Mutating a minibinder against antibiotic biosynthesis monooxygenase

The target is antibiotic biosynthesis monooxygenase from Actinomycetes.

Target sequence: MIARVAVWEPMPDDDRDWVLEAAAGVPGVHGAYHLVDPATGNGLSIAFFEDETAASAAREAIMERAKEIGWHDVPHPGPSSETKYQVMRRT

Starting binder sequence: MLYIYRYGGGESEVEIEEEDDVEFDEEEVERDGYTLEAVRYDDEEDDDDLVYAELWAGNRAVAQARLRLPKGRRVSLERVIDAVVAVLAR

Here is the predicted structure of the unmutated complex.
């Protein structure tokens, strides 16, 4: 199981529910979360995948949806960093 | 135009040469400790396809890149990784 963790400074206030919805339909996605610290407006995006194949399939689903809605036609805020982790322990 | 988003650094644009002959398949190229992973997204209703790429240093994403290509056109991933790495060096 792997996780993709992105840091946002700040967490954007635009509508990004479609990202989580696109990922949720993909086999091997074990959860996706957008977190915000209400005191600072900074946040994290975290997604868990069974393996790299599931992570790639989720990216494809997100990019297909992004193209359908014209997401890349205009600039959008991006994360300040992103790191991939192996999940070492879970419940 | 190749649009490059550097994580923590913002967006840039660079010119990049296109090739004619063969449809682009998903591929991976390595350069100087970086790995570029790219995918082409086909749109039946558009004259252009979207090429999306991520540049990795080990487990850390350092940049994203995107390019619109007319159908039947390709781009060399060697040229793409060179362009992205050059932006990182600025």
């Amino acid at each position: 199981m792997i996780a993709r963790v992105a840091v946002w400074e700040p967490m954007p206030d635009d509508d990004r529910d479609w990202v989580l919805e696109a990922a949720a339909g993909v086999p091997g996605v074990h959860g996706a979360y957008h977190l915000v610290d209400p005191a600072t407006g900074n946040g994290l995006s975290i997604a868990f995948f069974e393996d790299e194949t599931a992570a790639s399939a989720a990216r494809e689903a997100i990019m297909e949806r992004a193209k359908e809605i014209g997401w890349h036609d205009v600039p959008h805020p991006g994360p300040s960093s992103e790191t991939k982790y192996q999940v070492m322990r879970r419940t | 135009m190749l649009y490059i988003y550097r994580y923590g650094g913002g967006e840039s644009e660079v010119e990049i040469e296109e090739e004619d002959d063969v449809e682009f398949d998903e591929e991976e190229v390595e350069r100087d400790g970086y790995t570029l992973e790219a995918v082409r997204y086909d749109d039946e209703e558009d004259d252009d396809d979207l090429v999306y790429a991520e540049l990795w240093a080990g487990n850390r994403a350092v940049a994203q890149a995107r390019l619109r290509l007319p159908k039947g056109r390709r781009v060399s991933l060697e040229r793409v990784i060179d362009a992205v790495v050059a932006v990182l060096a600025r």

Every structure and every effect on binding here is computed from a model of the interface, not measured.

Problem: With the starting binder as the reference, is its variant Glu54→Trp, Asn59→Gly and Arg60→Lys affinity-enhancing, affinity-reducing or affinity-neutral?

Solution: Strongly affinity-reducing, by prediction. In the reference, binder Glu54 forms salt bridges with target Arg4 and Arg59, and binder Asn59 hydrogen-bonds to the backbone of target Lys84. The variant cannot be placed reliably on the target. Losing the acid may matter, but the mutations cannot be judged separately.

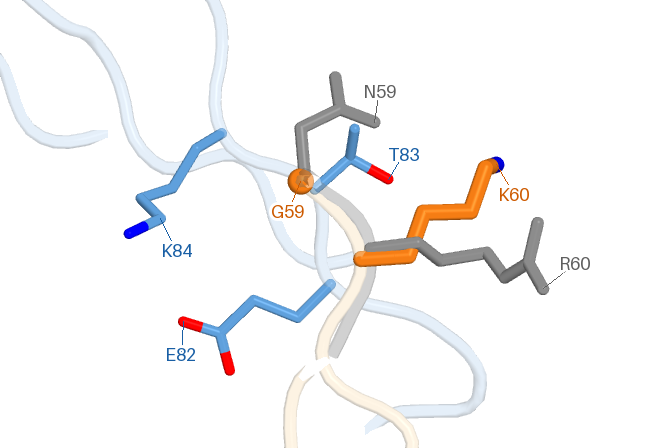
Binder mutations Asn59→Gly and Arg60→Lys, with old side chains gray, new ones orange, and target Glu82, Thr83 and Lys84 blue. Dashes in these pictures mark polar contacts in a single prediction; only those that persist from model to model count as bonds in the text.

Problem: Would Tyr5→Lys strengthen how the binder grips the target?

Solution: No, the predicted grip weakens. Binder Tyr5 rests against target Gly78 and hydrogen-bonds to the backbone there and at Pro79. Lysine bonds to the backbone of target His76 instead. A flat ring probably covers this glycine-containing loop better than a flexible chain does.

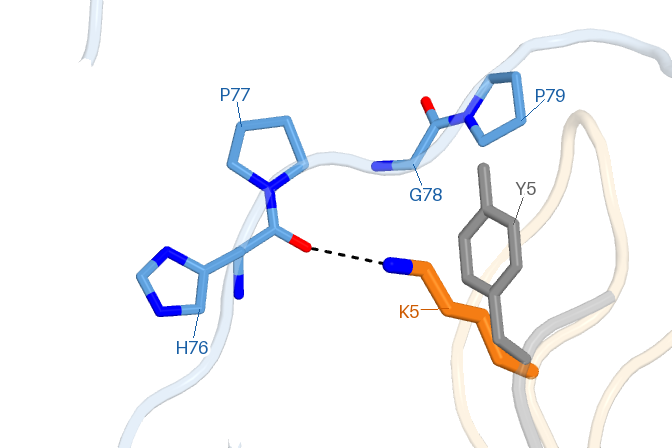
Tyr5→Lys beside target His76, Pro77, Gly78 and Pro79.

Problem: Could you tell me whether Glu18→Leu improves the binder's affinity?

Solution: No, computed affinity is steady, and the reference stays. Neither side chain makes lasting contact with the target from this binder loop, which likely explains the indifference.

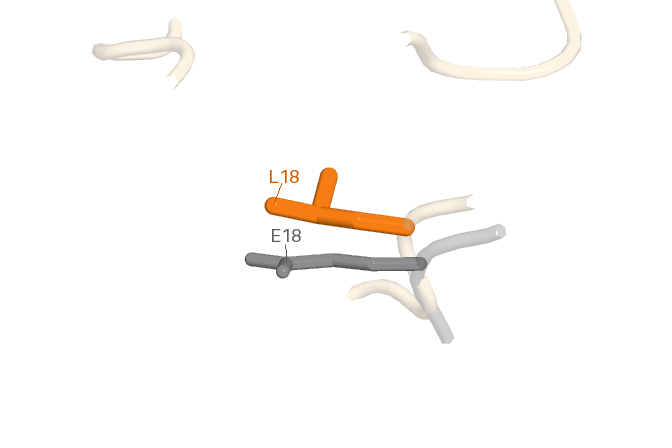
Glu18→Leu, with no target residue near enough to draw.

Problem: How should the Ala61→His variant rank against the reference?

Solution: Below it in predicted binding. Binder Ala61 pairs backbone to backbone with target Glu82. Histidine keeps that bond and adds a hydrogen bond and packing there, but the binder loses links to target Lys67 and Asp73 elsewhere. The larger residue may shift how the binder sits.

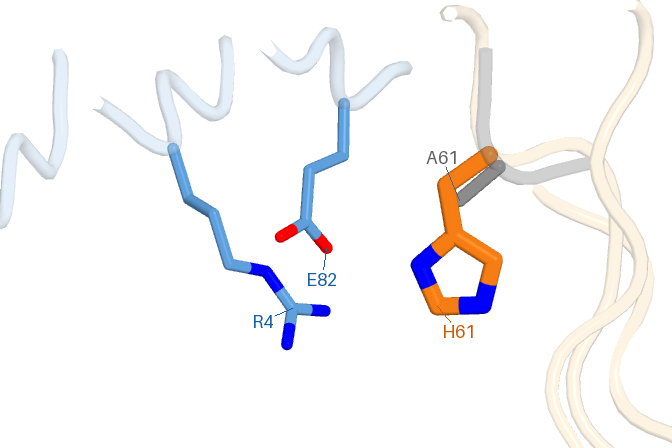
Ala61→His with target Arg4 and Glu82.

Problem: Is the combination of Leu50→Thr, Glu54→Ala and Ala61→Val an upgrade over the reference?

Solution: No, it is a predicted downgrade. Binder Thr50 gains a hydrogen bond to target Lys67, and binder Val61 leans on target Glu82, but alanine gives up the salt bridges to target Arg4 and Arg59. That loss plausibly outweighs the gains, though it is not tested alone.

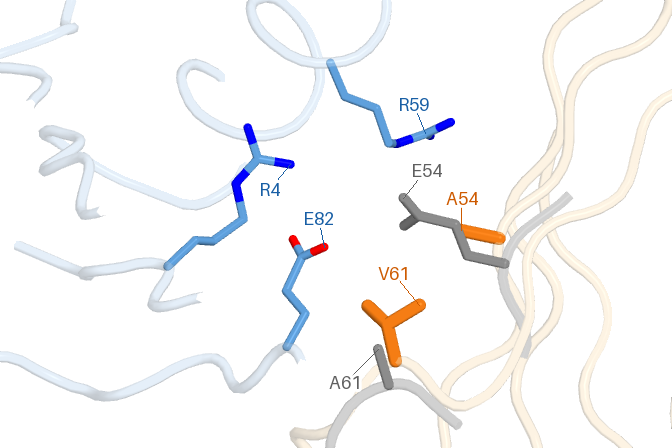
Ala61→Val and Glu54→Ala with target Arg4, Arg59 and Glu82.

Problem: Is this binder improved by Asn59→Tyr?

Solution: It appears not; modelled binding worsens. Tyrosine preserves this loop's backbone pairing and packing with target Lys84, but lacks asparagine's additional hydrogen bond to that residue's backbone. The short amide seems to have the reach this bond requires.

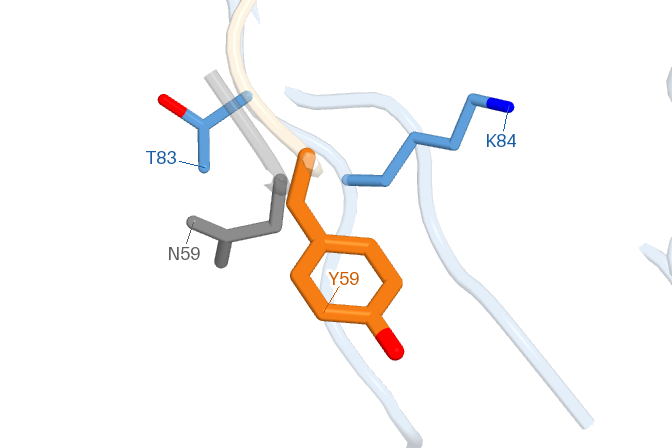
Asn59→Tyr next to target Thr83 and Lys84.

Problem: How would you categorise the joint effect of Asp43→Thr, Asp48→Ala and Tyr52→Lys on affinity?

Solution: As sharply affinity-reducing in the model, which finds no dependable bound arrangement. In the reference, both binder aspartates contact target Lys67, while binder Tyr52 lies against Arg59 and Met63 of the target helix. Lysine there would replace a ring with a positive charge near an arginine, one possible cause.

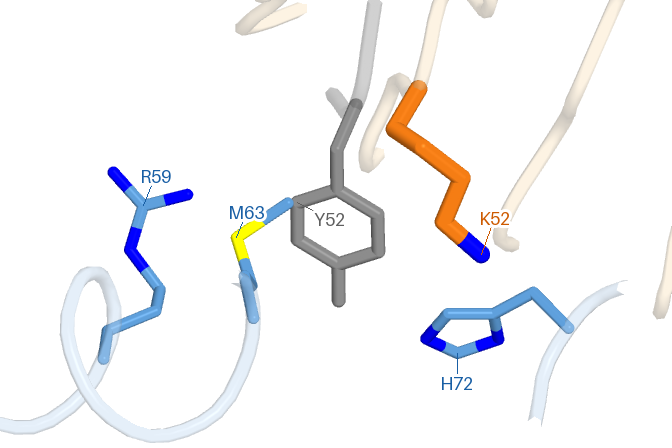
Tyr52→Lys with target Arg59, Met63 and His72.

Problem: Would Tyr7→Ile, Asp43→Arg and Asn59→Asp tighten the binder's hold?

Solution: No, the hold is expected to loosen. Binder Ile7 still meets target Pro79 and Ser81 but loses tyrosine's packing and hydrogen bond with target Glu82. Binder Asp59 lacks the additional bond to target Lys84. A new salt bridge from binder Arg43 to target Asp73 apparently cannot compensate.

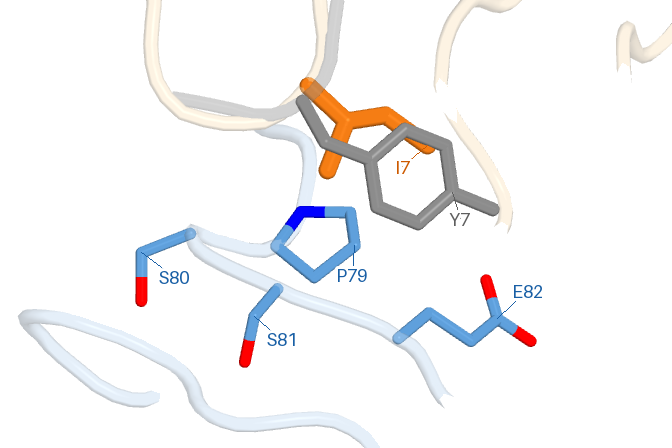
Tyr7→Ile beside target Pro79, Ser80, Ser81 and Glu82.

Problem: Can you say whether Val39→Tyr, Arg66→Leu and Arg68→Phe together improve affinity?

Solution: Yes, predicted affinity improves, and this variant becomes the reference. Binder Val39 only grazes target Arg59, whereas tyrosine reaches from its strand across Ser56, Arg59 and Glu60 of the target helix. Binder Leu66 keeps the contact with target His72. Replacing binder Arg68 sacrifices a salt bridge to target Asp73 but removes a positive charge near target Lys67. Broader packing and less repulsion may both contribute.

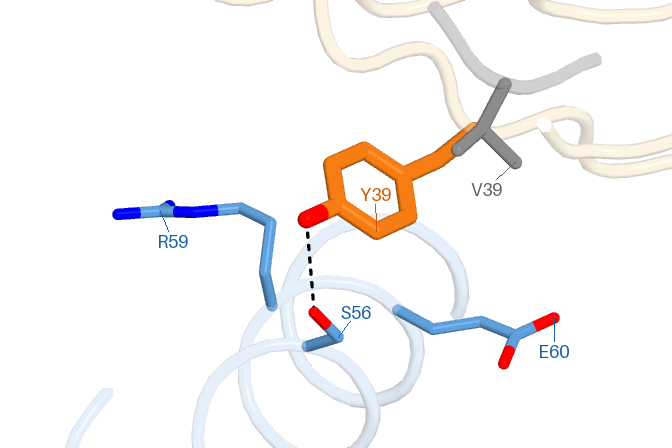
Val39→Tyr with target Ser56, Arg59 and Glu60.

Problem: Where does a variant with Tyr7→Phe, Glu26→Asp and Asp48→Glu rank against the new reference?

Solution: Lower, as computed. Binder Tyr7 spans target Pro79 through Glu82 and hydrogen-bonds to the latter; phenylalanine retains only the proline contact. Binder position 26 has no stable target contact, and position 48 keeps its backbone bond to target Lys67, so the missing hydroxyl is the likeliest cause.

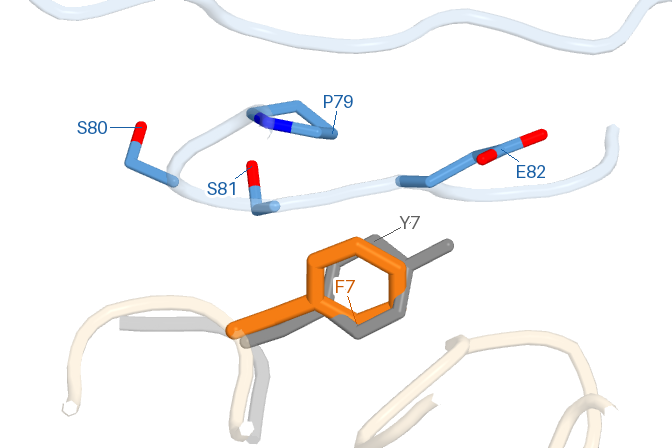
Tyr7→Phe alongside target Pro79, Ser80, Ser81 and Glu82.

Problem: Do Tyr5→Ser, Glu54→Trp and Trp56→Tyr amount to an upgrade?

Solution: No, they are a large predicted downgrade. Binder Ser5 loses hold of the target loop. Binder Trp54 exchanges salt bridges for packing against target Arg59 and Met63. Binder Tyr56 gains a hydrogen bond to target Arg59 but loses tryptophan's contact with target Arg4. The new contacts seem poor substitutes for the old.

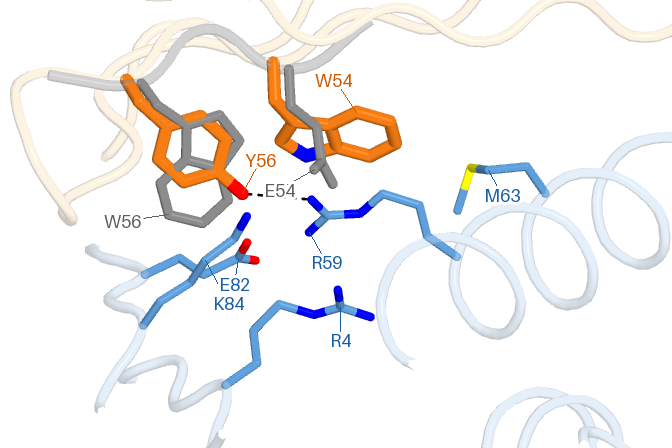
Trp56→Tyr and Glu54→Trp among target Arg4, Arg59, Met63, Glu82 and Lys84.

Problem: Is the binder improved by Asp43→Glu?

Solution: It appears not; predicted binding hardly changes, and the mutation is set aside. The aspartate only brushes target Lys67, and glutamate comes near the like charge of target Glu64. This binder loop position may be too peripheral for that to matter.

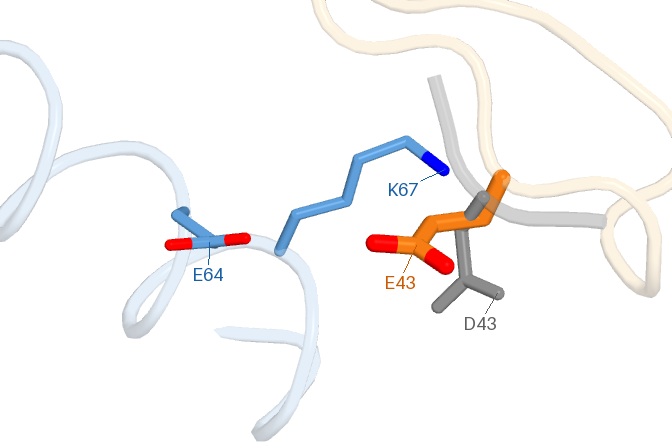
Asp43→Glu near target Glu64 and Lys67.

Problem: Is the set Tyr39→Gln, Tyr41→Gln and Trp56→Glu affinity-enhancing, affinity-reducing or neutral?

Solution: Severely affinity-reducing, by computation, with no trustworthy pose. In the reference, the two binder tyrosines cover the target helix, and binder Trp56 lies against target Arg4 and Lys84. Long charged side chains have hydrocarbon stems on which rings can rest, and polar replacements probably forfeit that packing.

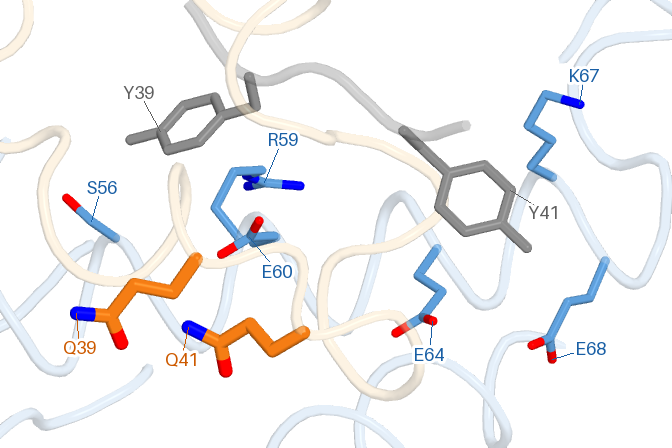
Tyr39→Gln and Tyr41→Gln, overlaid on the reference pose, with target Ser56, Arg59, Glu60, Glu64, Lys67 and Glu68.

Problem: Would Tyr5→His strengthen the binder's grip?

Solution: No, the modelled grip weakens. Histidine only skims target Pro79, losing tyrosine's packing on target Gly78 and its hydrogen bonds to the loop backbone. A ring alone seems insufficient; tyrosine's length and hydroxyl probably count too.

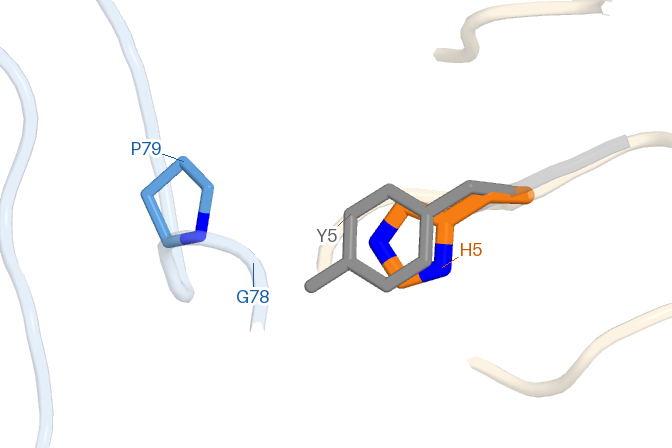
Tyr5→His beside target Gly78 and Pro79.

Problem: Would you tell me whether Tyr41→Leu improves the binder's affinity?

Solution: Yes, computed affinity rises, and this variant is the new reference. Binder Tyr41 contacts target Glu64 and Lys67, whereas leucine settles against target Glu60, Met63 and Glu64. A nonpolar side chain meeting methionine plausibly makes a better hydrophobic fit.

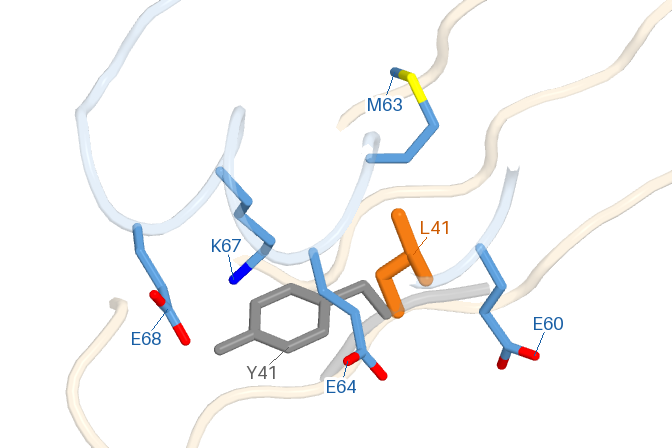
Tyr41→Leu with target Glu60, Met63, Glu64, Lys67 and Glu68.

Problem: How should a variant with Tyr7→Ser, Leu41→Glu and Asn59→Phe rank against this reference?

Solution: Far below it in predicted binding, and the complex is too uncertain to read contacts from. Serine removes the ring lying along target Pro79 through Glu82, glutamate would face acidic target Glu60 and Glu64, and phenylalanine has no amide to offer target Lys84. Any of these could contribute.

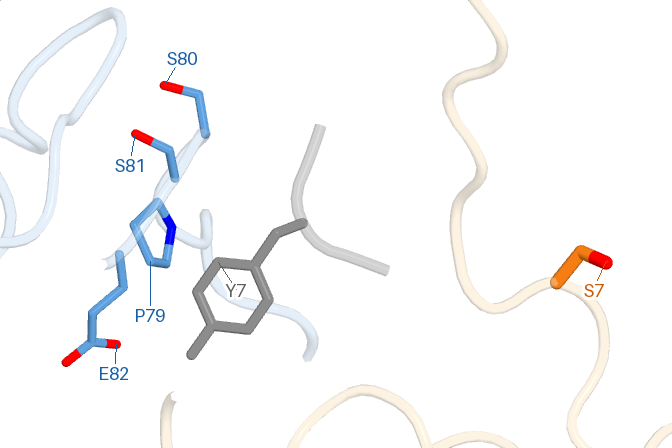
Tyr7→Ser, overlaid on the reference pose, with target Pro79, Ser80, Ser81 and Glu82.

Problem: Are Arg40→Ile, Leu41→Trp and Arg60→Tyr together an upgrade?

Solution: No, they are a steep predicted downgrade, with no reliable placement on the target. Both binder arginines make only glancing contact in the reference. Tryptophan may be too bulky for leucine's place on the target helix, but there are no contacts to confirm this.

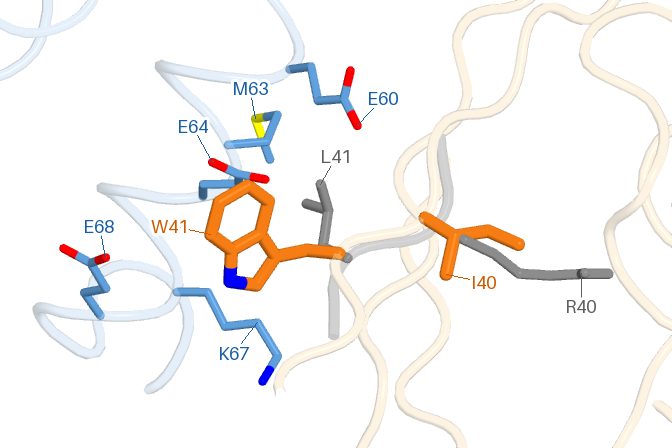
Leu41→Trp and Arg40→Ile, overlaid on the reference pose, with target Glu60, Met63, Glu64, Lys67 and Glu68.

Problem: Is the binder improved by Arg40→Ile, Leu41→Phe and Leu50→Phe?

Solution: It appears so; predicted binding strengthens, and all three mutations enter the reference. Binder Phe41 keeps leucine's partners, target Glu60, Met63 and Glu64, and binder Phe50 likewise stays against target Lys67. Binder Ile40 makes no lasting target contact, and binder Asp48 loses its bond to target Lys67. These contacts do not explain the gain, though the rings may fill space better.

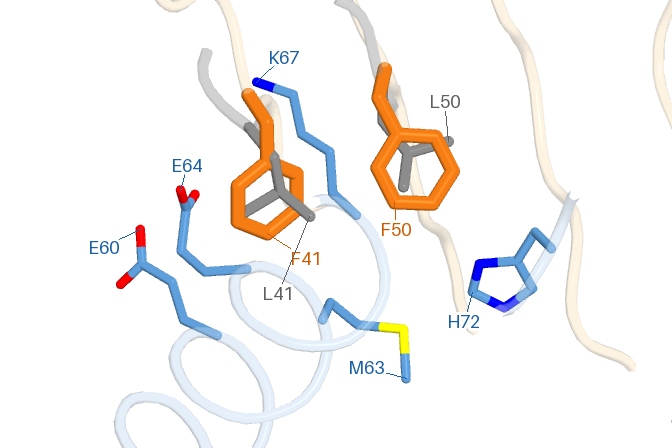
Leu41→Phe and Leu50→Phe with target Glu60, Met63, Glu64, Lys67 and His72.

Problem: How would you categorise the effect of Tyr5→Gly on affinity?

Solution: As strongly affinity-reducing in the prediction, so tyrosine stays. Glycine loses the packing and hydrogen bonds with target Gly78 and Pro79, and binder Tyr7 also slips from target Ser80. This suggests that the tyrosine at binder position 5 anchors this part of the interface.

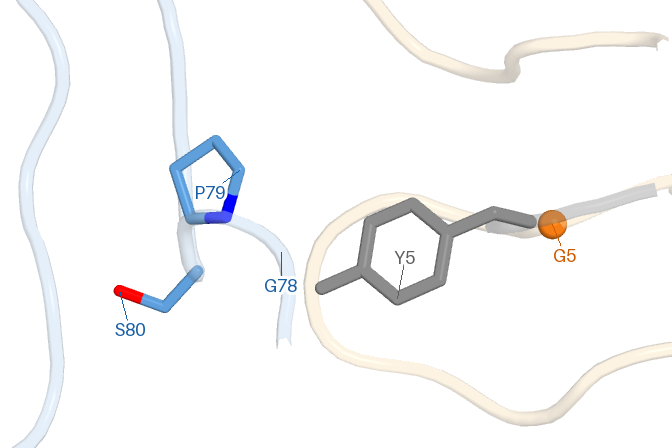
Tyr5→Gly beside target Gly78, Pro79 and Ser80.

The best design overall carries Val39→Tyr, Arg40→Ile, Tyr41→Phe, Leu50→Phe, Arg66→Leu and Arg68→Phe. It is predicted to bind far better than the starting design, with a confidently modelled interface.

Final binder sequence: MLYIYRYGGGESEVEIEEEDDVEFDEEEVERDGYTLEAYIFDDEEDDDDFVYAELWAGNRAVAQALLFLPKGRRVSLERVIDAVVAVLAR

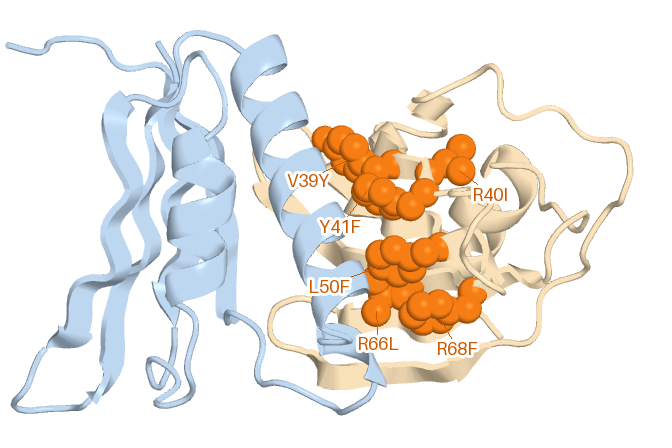
The whole final complex, with the target pale blue, the binder pale orange, and side chains that differ from the start as orange spheres.

What, then, does this target want? Along its loop and strand from Gly78 to Lys84, the predictions favor backbone pairing through binder Gly8, Asn59 and Ala61, supported by side chains that both pack and hydrogen-bond. Single mutations support tyrosine at binder position 5, asparagine over tyrosine at 59, and small alanine over histidine at 61. Combined mutations suggest keeping binder Tyr7 with its hydroxyl, the acid of binder Glu54 between target Arg4 and Arg59, and the broad ring of binder Trp56.

Against the target's helical surface, from Ser56 to His72, the predictions favor aromatic and nonpolar cover despite the many charges there. The binder supplies tyrosines at 39 and 52, leucine or phenylalanine at 41 facing target Met63, phenylalanine at 50 and leucine at 66. Of these, only leucine at 41 is tested alone.

The predictions argue against replacing the binder's Tyr5, Tyr7 or Glu54 and against swapping its interface rings for polar or charged chains. They also suggest caution with glutamate or tryptophan at binder position 41. A new contact is best weighed against whatever it displaces elsewhere.